Designing a nanobody against alpha-ribazole phosphatase

The target, alpha-ribazole phosphatase from Gammaproteobacteria: MPAHTTTTVDLIRHGEPVGGRRYRGQLDDPLSEKGWRQMREAVGDHSPWNAIVSSPLQRCAAFAEELAARHGLPLHFDARLMEIGFGAWEGRTAEELLAEDPQRLADFWRDPLHHTPPGAETLPAFRDRVTAGWNELLERHTGQHVLVVGHAGMMRMIIREVLAMPLDKMFRLQVGNAAITRIRVDGCGAEALPQLVFHDGRL

The starting nanobody: QWQLVESGGGLVQAGGSLRLSCTASGFLSNFLMIGWYRQTAGNEREWVAFIASSGKTRYADSVKGRFTISRDNAKNTVYLQMNSLKPEDTAVYYCAATDRKYYTESWGQGTPVTVSS

Backbone model:
Amino acid sequence: MPAHTTTTVDLIRHGEPVGGRRYRGQLDDPLSEKGWRQMREAVGDHSPWNAIVSSPLQRCAAFAEELAARHGLPLHFDARLMEIGFGAWEGRTAEELLAEDPQRLADFWRDPLHHTPPGAETLPAFRDRVTAGWNELLERHTGQHVLVVGHAGMMRMIIREVLAMPLDKMFRLQVGNAAITRIRVDGCGAEALPQLVFHDGRL
Amino acid sequence: QWQLVESGGGLVQAGGSLRLSCTASGFLSNFLMIGWYRQTAGNEREWVAFIASSGKTRYADSVKGRFTISRDNAKNTVYLQMNSLKPEDTAVYYCAATDRKYYTESWGQGTPVTVSS
């Protein structure tokens, strides 16, 4: 196994946004005060990173900018790492959606591959853009340690790719606010050997 | 693939102003976001600002209050108004945009800005 370089990527989910629990997708709510505390506590004084890559949605971007400025790190925004688009569900709570059409919400969670919410991004389209962003990040940062500030859905997609999980099983992964996942990739390109080092762990 | 052409760079004294332009080969509505990065010799590119398709803007802490990003949809152009320039702002400035359909990132060729002390 020719693995002479190691790339390490920490994925962190944004903290709690204002407005409580709702399907946000690409709705651009800011972090709440609690969300800011969650992110700062999760990272603490750790700064092992050479660079930060972030979703441009403000619940990610705001913390990424703060952290990059604090430690003098390069920062890049990659829209391919935005959360899955939820279309007509954006801004709605599970309770509201259940009241409107209980079968549709249940169908999505049971079989998200075949039950795309109205106007939402399909799971394959989401996979394609997130994996493209992931692969470019690995190429650009080969041999480095990078922090990615992102969302639950895109983190699930990246972990799914690393573990070769079926696409429709990605929601088996729980990703809490400010949860950190570490992935290590030995080698590069088609011969890369990714490993999940921890999920919902500590730096 | 989108062409992006930067212009407006040059030499300016500290405290002066410049306005950079980034003109796209197609409608700005084709992009989820357009932004600016800059690169000094021997360093990695650093993010400066972006404007999202919604019109929402964000700025790096080092430029807040001095730089303003805006757009003119009729001219397919995004502007970076740079005021109160400092020697530390000396860099090559790159425009970058993410297309709405495939999320691909396109980059301009860069426009050099020199701020003399």
């Amino acid at each position: 196994m020719p693995a002479h370089t190691t790339t390490t990527v920490d994925l962190i989910r944004h903290g709690e946004p204002v407005g409580g629990r709702r399907y946000r997708g690409q709705l651009d709510d800011p972090l709440s005060e609690k969300g800011w505390r969650q992110m700062r506590e999760a990272v603490g004084d750790h700064s092992p990173w050479n660079a930060i890559v972030s979703s441009p949605l403000q619940r990610c971007a705001a913390f990424a900018e703060e952290l990059a400025a604090r430690h003098g790190l390069p920062l890049h925004f990659d829209a391919r790492l935005m959360e899955i688009g939820f279309g007509a569900w954006e801004g709605r709570t599970a309770e509201e959606l259940l009241a409107e059409d209980p079968q549709r919400l249940a169908d999505f969670w049971r079989d998200p591959l075949h039950h795309t919410p109205p106007g939402a991004e399909t799971l394959p389209a989401f996979r394609d853009r997130v994996t493209a962003g992931w692969n470019e990040l690995l190429e650009r940062h080969t041999g480095q340690h990078v922090l990615v500030v992102g969302h639950a859905g895109m983190m699930r997609m990246i972990i799914r790719e690393v573990l070769a999980m079926p696409l429709d099983k990605m929601f088996r992964l729980q990703v809490g606010n400010a949860a950190i996942t570490r992935i290590r990739v030995d080698g590069c390109g088609a011969e890369a050997l990714p490993q999940l080092v921890f999920h919902d762990g500590r730096l | 693939q989108w062409q992006l052409v930067e212009s407006g760079g040059g030499l300016v004294q500290a405290g002066g102003s410049l306005r950079l332009s980034c003109t796209a080969s197609g409608f700005l509505s084709n992009f989820l976001m357009i932004g600016w990065y800059r690169q000094t010799a021997g360093n990695e590119r650093e993010w400066v600002a972006f404007i999202a398709s919604s019109g929402k803007t964000r700025y790096a802490d080092s430029v807040k209050g001095r730089f303003t990003i805006s757009r003119d949809n009729a001219k397919n152009t995004v502007y970076l108004q740079m005021n109160s320039l400092k020697p530390e702002d000396t860099a090559v400035y790159y425009c970058a945009a993410t297309d709405r359909k495939y999320y691909t990132e396109s980059w301009g060729q860069g426009t050099p800005v020199t701020v003399s002390s």

The site centres on a target strand carrying His76 and Phe77, flanked by loops bearing Asp28, Pro56, Ala79 and Arg80 and helices bearing Glu65, Arg129 and Arg140. The nanobody meets it with all three CDR loops and framework residues such as Tyr37 and Trp47.

Every structure and shift in binding here is computed by a model, not measured. Numbering is sequential along each chain, and residues below are the nanobody's unless marked as the target's. Each variant is compared with the reference, the best design so far.

What does Tyr103→Lys do in CDR3, where tyrosine hydrogen-bonds to target Gln26 and rests against target Ala79, Arg80 and Arg129?

Prediction: Affinity is lower, and the nanobody cannot be placed reliably. Lysine gives up the ring and is probably unwelcome beside positively charged arginines.

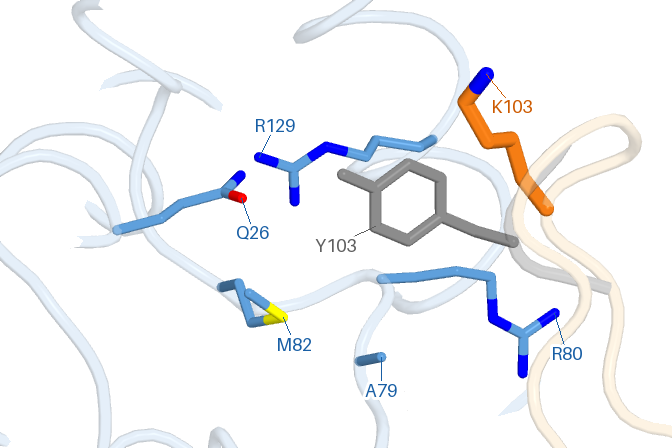
Tyr103→Lys overlaid on the reference pose near target Gln26, Arg80 and Arg129, with the old side chain gray, the new orange and target residues blue. Each close-up shows one of several predicted models, with close polar atoms joined by dashes; the text goes by what most predictions agree on, which may be fewer bonds.

What about Ile34→Val + Lys56→Arg? Ile34 in CDR1 has no lasting target contact, while Lys56 in CDR2 salt-bridges target Asp28 and hydrogen-bonds to target Gln58.

Prediction: Affinity is much higher, and this variant becomes the reference. Val34 likewise lacks steady contact; Arg56 keeps the bridge, loses the hydrogen bond and lies against target Asp28. This comparison cannot divide the credit between them.

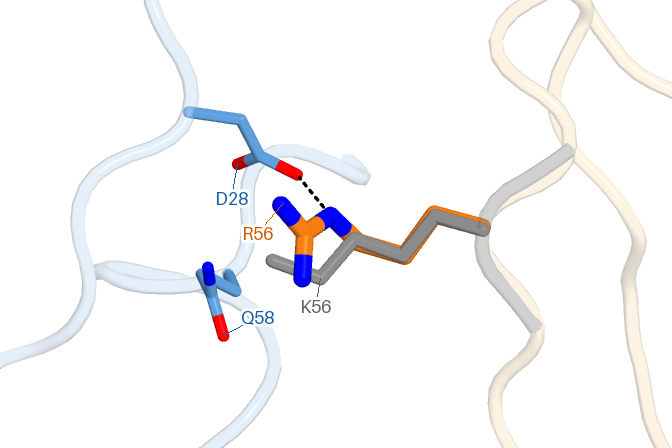
Lys56→Arg beside target Asp28 and Gln58.

Phe50 in CDR2 sits against target Pro56 and Phe77. What follows from adding a hydroxyl with Phe50→Tyr?

Prediction: Much lower affinity follows, although Tyr50 still meets target Phe77 and hydrogen-bonds to the backbone of target Pro56. Arg56 loses its packing against target Asp28. The hydroxyl may be costly to bury in a snug, nonpolar spot.

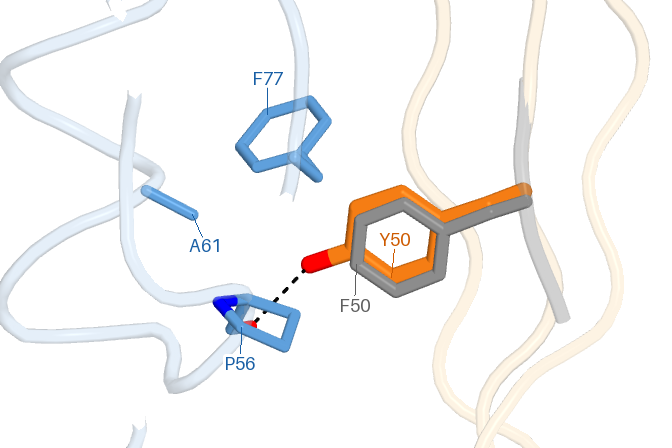
Phe50→Tyr among target Pro56, Ala61 and Phe77.

How does Met33→Lys + Tyr103→Phe fare, given that Met33 in CDR1 touches target Pro56 and Ala79, and Tyr103 touches target Ala79, Arg80 and Arg129?

Prediction: The pair has far lower affinity and no dependable pose. Burying a charge at position 33 is a plausible cause, but the missing tyrosine hydroxyl could also matter.

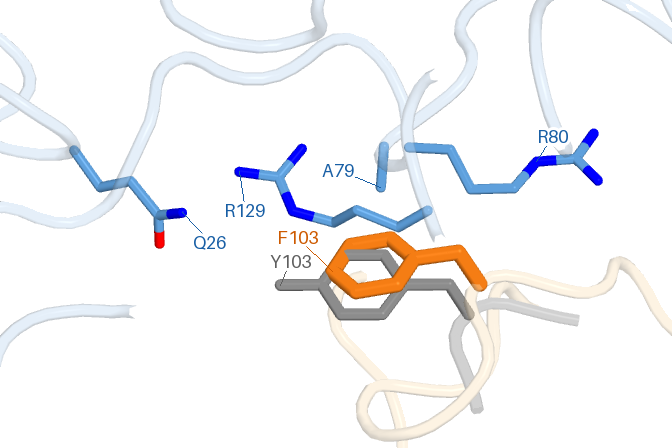
Tyr103→Phe overlaid on the reference pose near target Ala79, Arg80 and Arg129.

Arg58 in CDR2 lies along target Ala61 and Ala62 and salt-bridges target Glu65. What comes of Arg58→Leu?

Prediction: Affinity is about the same, and the reference stays. Leu58 contacts target Ala61 and Phe77, while Arg56 gains contacts with target Pro56 and Gln58. These may offset the lost bridge.

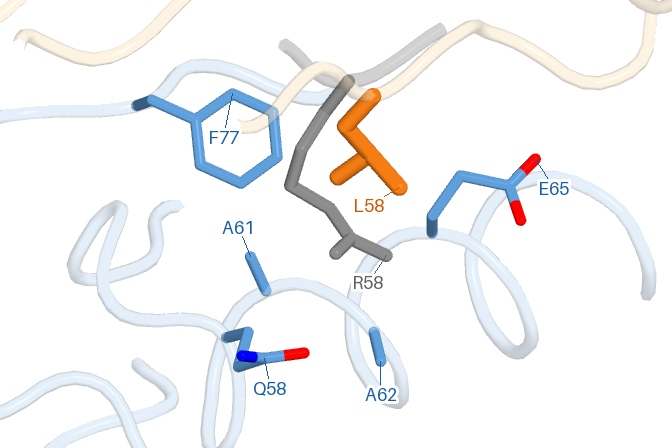
Arg58→Leu with target Ala61, Glu65 and Phe77.

What if Arg56→Tyr replaces the charged partner of target Asp28 with a ring?

Prediction: Affinity is much lower. Tyr56 settles against target Gln58 and Ala61, and Ser54 hydrogen-bonds to target Asp28. Besides the salt bridge, the hold of Tyr37 on target His76 and Phe77 is lost, suggesting a wider shift.

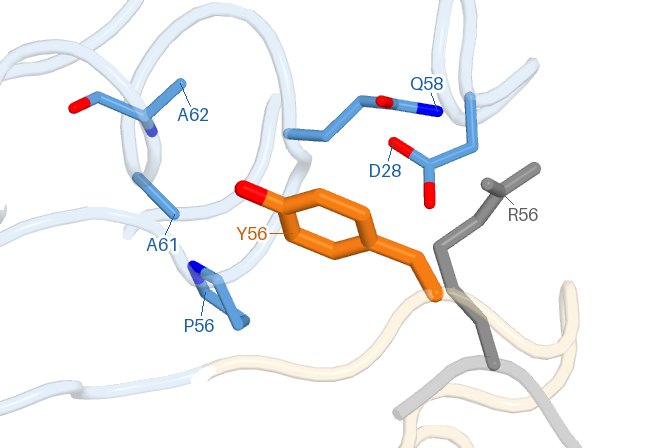
Arg56→Tyr near target Asp28, Gln58 and Ala61.

Glu105 in CDR3 hydrogen-bonds to target His76 and sits near the like charge of target Glu136. Which way does Glu105→Trp go?

Prediction: It gives far lower affinity, with an uncertain pose. The lost hydrogen bond and added bulk probably outweigh any relief from repulsion.

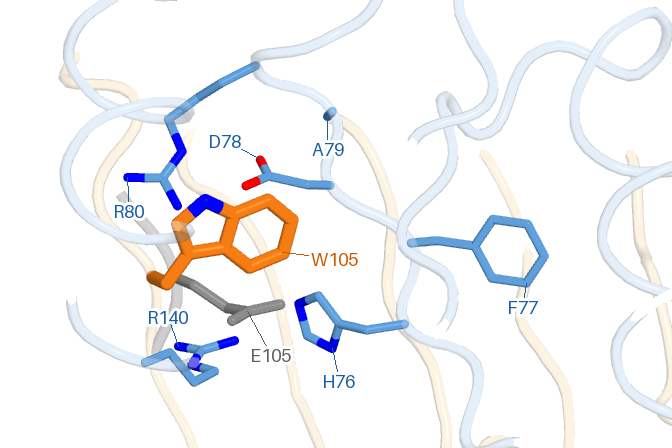
Glu105→Trp overlaid on the reference pose near target His76 and Arg140.

What happens when Phe50→Tyr + Arg56→Asp alters both the ring against target Pro56 and Phe77 and the bridge to target Asp28?

Prediction: Affinity is much lower, and no clear pose emerges. Tyr50 is already costly alone, and Asp56 likely adds repulsion from target Asp28.

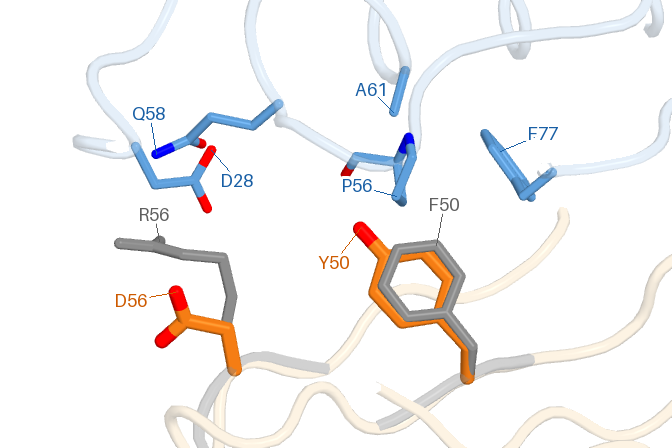
Phe50→Tyr + Arg56→Asp overlaid on the reference pose near target Asp28, Pro56 and Phe77.

And Arg56→Tyr + Tyr103→Phe, where the arginine pairs with target Asp28 and the tyrosine leans on target Ala79, Arg80 and Arg129?

Prediction: This variant also has much lower affinity and an unreliable pose. Tyr56 alone brings a large loss, so we learn little about Phe103.

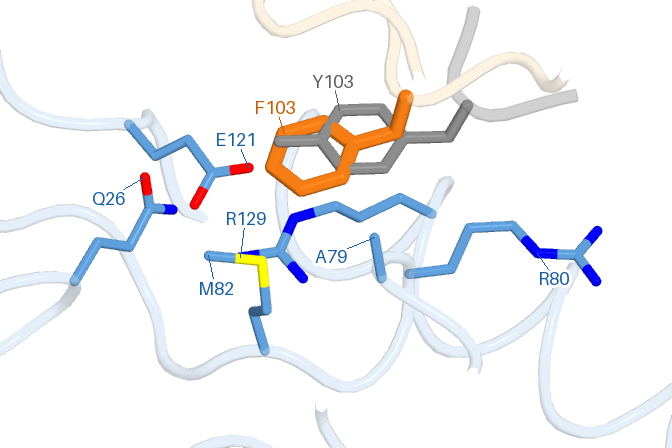
Tyr103→Phe near target Ala79, Arg80 and Arg129.

Take again Phe50, on target Pro56 and Phe77, and Arg56, on target Asp28. What does moving the charge with Phe50→Arg + Arg56→Gly do?

Prediction: Affinity ends up far lower, with the placement in doubt. Arginine presumably suits the nonpolar patch poorly, and glycine cannot form a salt bridge; either could be responsible.

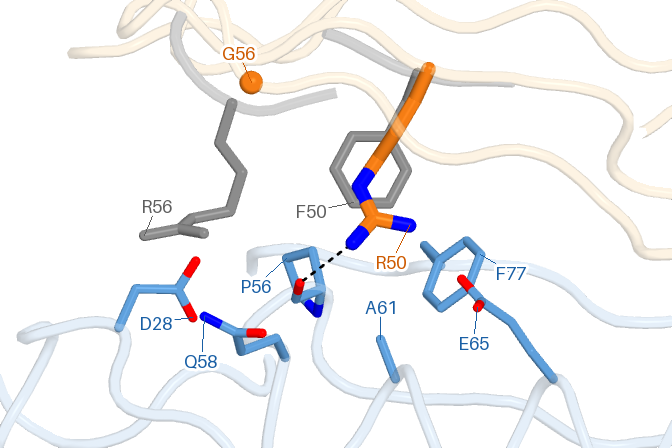
Phe50→Arg + Arg56→Gly with target Asp28, Pro56 and Phe77.

How does Arg56→Ser, a small polar residue, compare with the arginine bridging to target Asp28?

Prediction: Its affinity is lower. Ser56 only grazes target Asp28, apparently lacking both the reach and the charge to hold it.

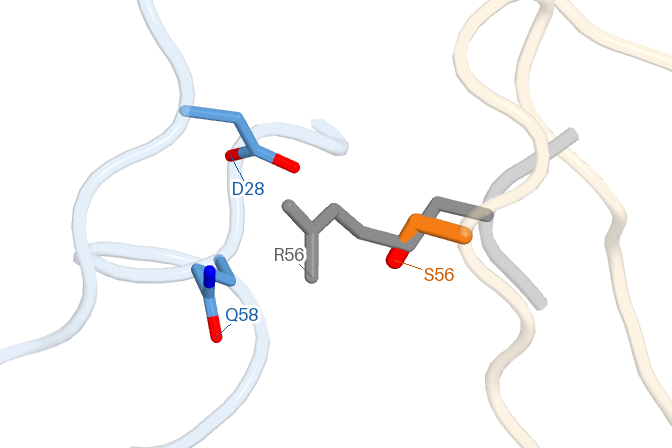
Arg56→Ser beside target Asp28 and Gln58.

What does Arg58→Tyr bring to the spot where arginine meets target Ala61, Ala62 and Glu65?

Prediction: It brings much lower affinity and no trustworthy pose. Since leucine gives up the same salt bridge without penalty, the rigid ring is the likelier problem.

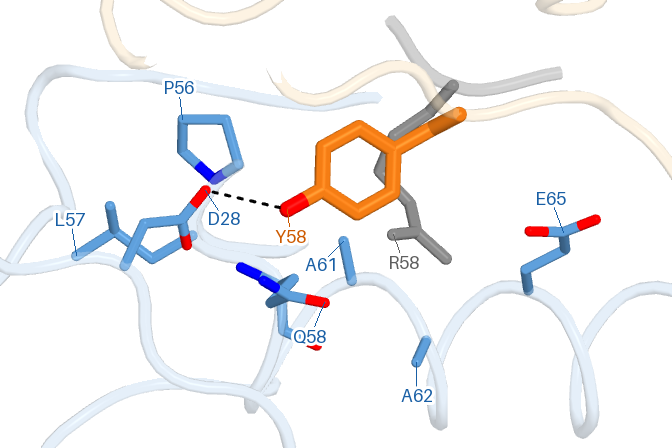
Arg58→Tyr near target Ala61, Ala62 and Glu65.

Leu28 in CDR1 makes no persistent contact with the target. What do you expect from Leu28→Ile?

Prediction: Affinity is higher, and Ile28 joins the reference. It has no steady target contact either, so the contacts leave this gain unexplained.

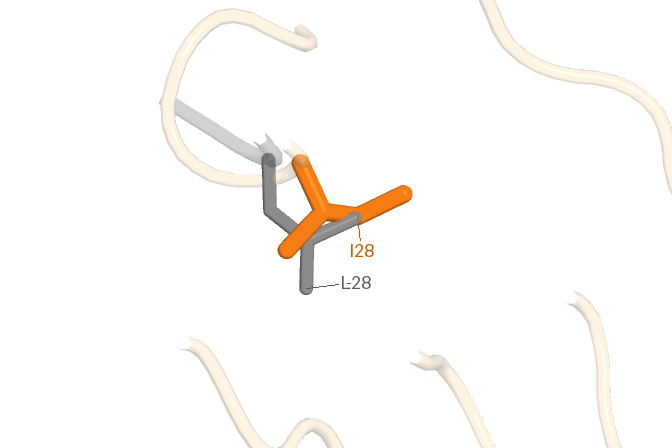
Leu28→Ile, with the earlier nanobody overlaid on the new pose and no target residue near enough to draw.

Ala52 in CDR2 also lacks a steady partner on the target. What about Ala52→Gln?

Prediction: The result is higher affinity, and the change is carried forward. Gln52 rests against target Pro56, probably spanning a gap that alanine cannot.

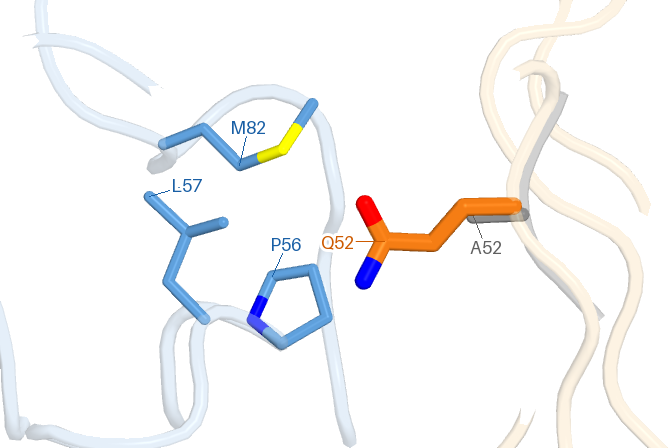
Ala52→Gln with target Pro56, Leu57 and Met82.

How does Phe50→Leu fare, swapping the ring against target Pro56 and Phe77 for a smaller nonpolar group?

Prediction: Affinity is lower. Leu50 still touches target Phe77, but neither it nor Gln52 reaches target Pro56. Despite new contacts elsewhere, leucine seems to underfill this spot.

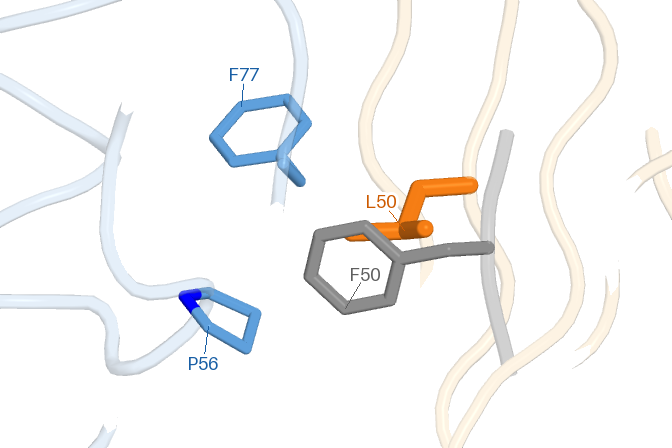
Phe50→Leu beside target Pro56 and Phe77.

Arg56 both presses against target Asp28 and pairs with its charge. What does Arg56→Lys do on its own?

Prediction: Affinity is essentially unchanged, and the reference keeps arginine. Lys56 makes the same contacts, so either positive residue appears to serve. This hints that Val34 contributes to the earlier gain, though the surrounding sequence now differs.

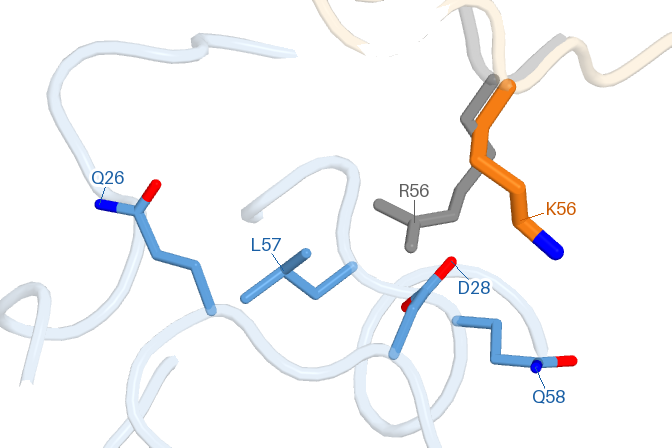
Arg56→Lys near target Gln26, Asp28 and Gln58.

What about Arg56→Lys + Arg58→Asp, with Arg56 bridging to target Asp28 and Arg58 meeting target Ala61 and Glu65?

Prediction: Affinity is far lower and the pose unresolved. Since Lys56 alone makes little difference, the loss points to Asp58, probably repelled by target Glu65.

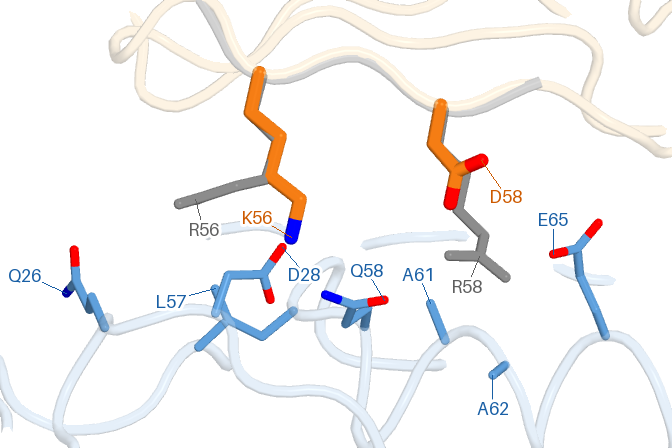
Arg56→Lys + Arg58→Asp overlaid on the reference pose near target Asp28, Ala61 and Glu65.

Where does Arg58→Trp lead, replacing the arginine that touches target Ala61 and pairs with target Glu65?

Prediction: It leads to much lower affinity, without a reliable pose. Like tyrosine, tryptophan may be too broad to fit against this helix.

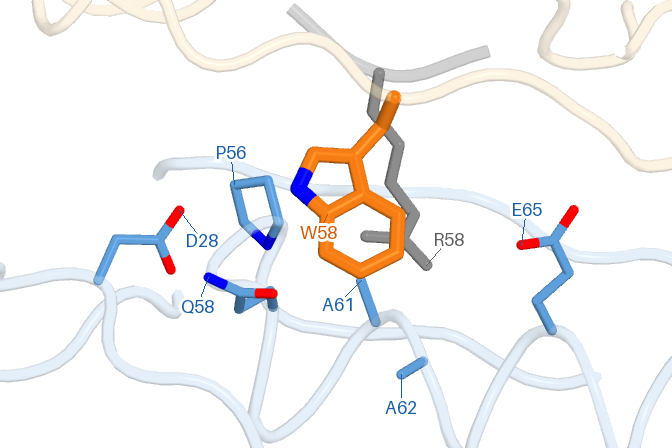
Arg58→Trp near target Ala61, Ala62 and Glu65.

The best design overall carries Leu28→Ile + Ile34→Val + Ala52→Gln + Lys56→Arg. Its predicted affinity is much higher than that of the starting nanobody, and its interface is modelled with confidence.

Its sequence: QWQLVESGGGLVQAGGSLRLSCTASGFISNFLMVGWYRQTAGNEREWVAFIQSSGRTRYADSVKGRFTISRDNAKNTVYLQMNSLKPEDTAVYYCAATDRKYYTESWGQGTPVTVSS

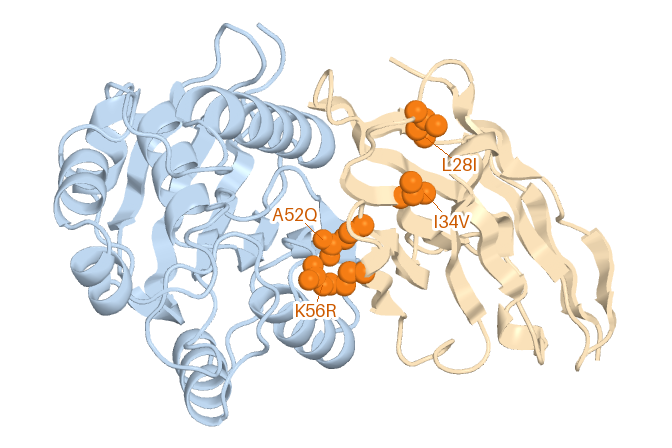
The final complex, with the target pale blue, the nanobody pale orange and side chains that differ from the start as orange spheres.

So what does this target want? The predictions favor nonpolar cover over target Pro56 and Phe77: phenylalanine at position 50 rather than tyrosine or leucine, with Met33 alongside and Gln52 extending the contact. They favor arginine or lysine at 56, facing target Asp28, and arginine or leucine at 58, against the target helix.

In CDR3, they favor Tyr103 against target Arg80 and Arg129, and Glu105 between target His76 and Arg140. Framework Tyr37, Trp47 and Trp107 line the target strand in the model, though no variant tests them. Ile28, and possibly Val34, help without steady contact.

The predictions argue against tyrosine or serine at 56, aromatic rings or aspartate at 58, lysine at 103 and tryptophan at 105. Positive charges at 33 or 50, and aspartate or glycine at 56, also look unfavorable, but appear only in combination with other changes.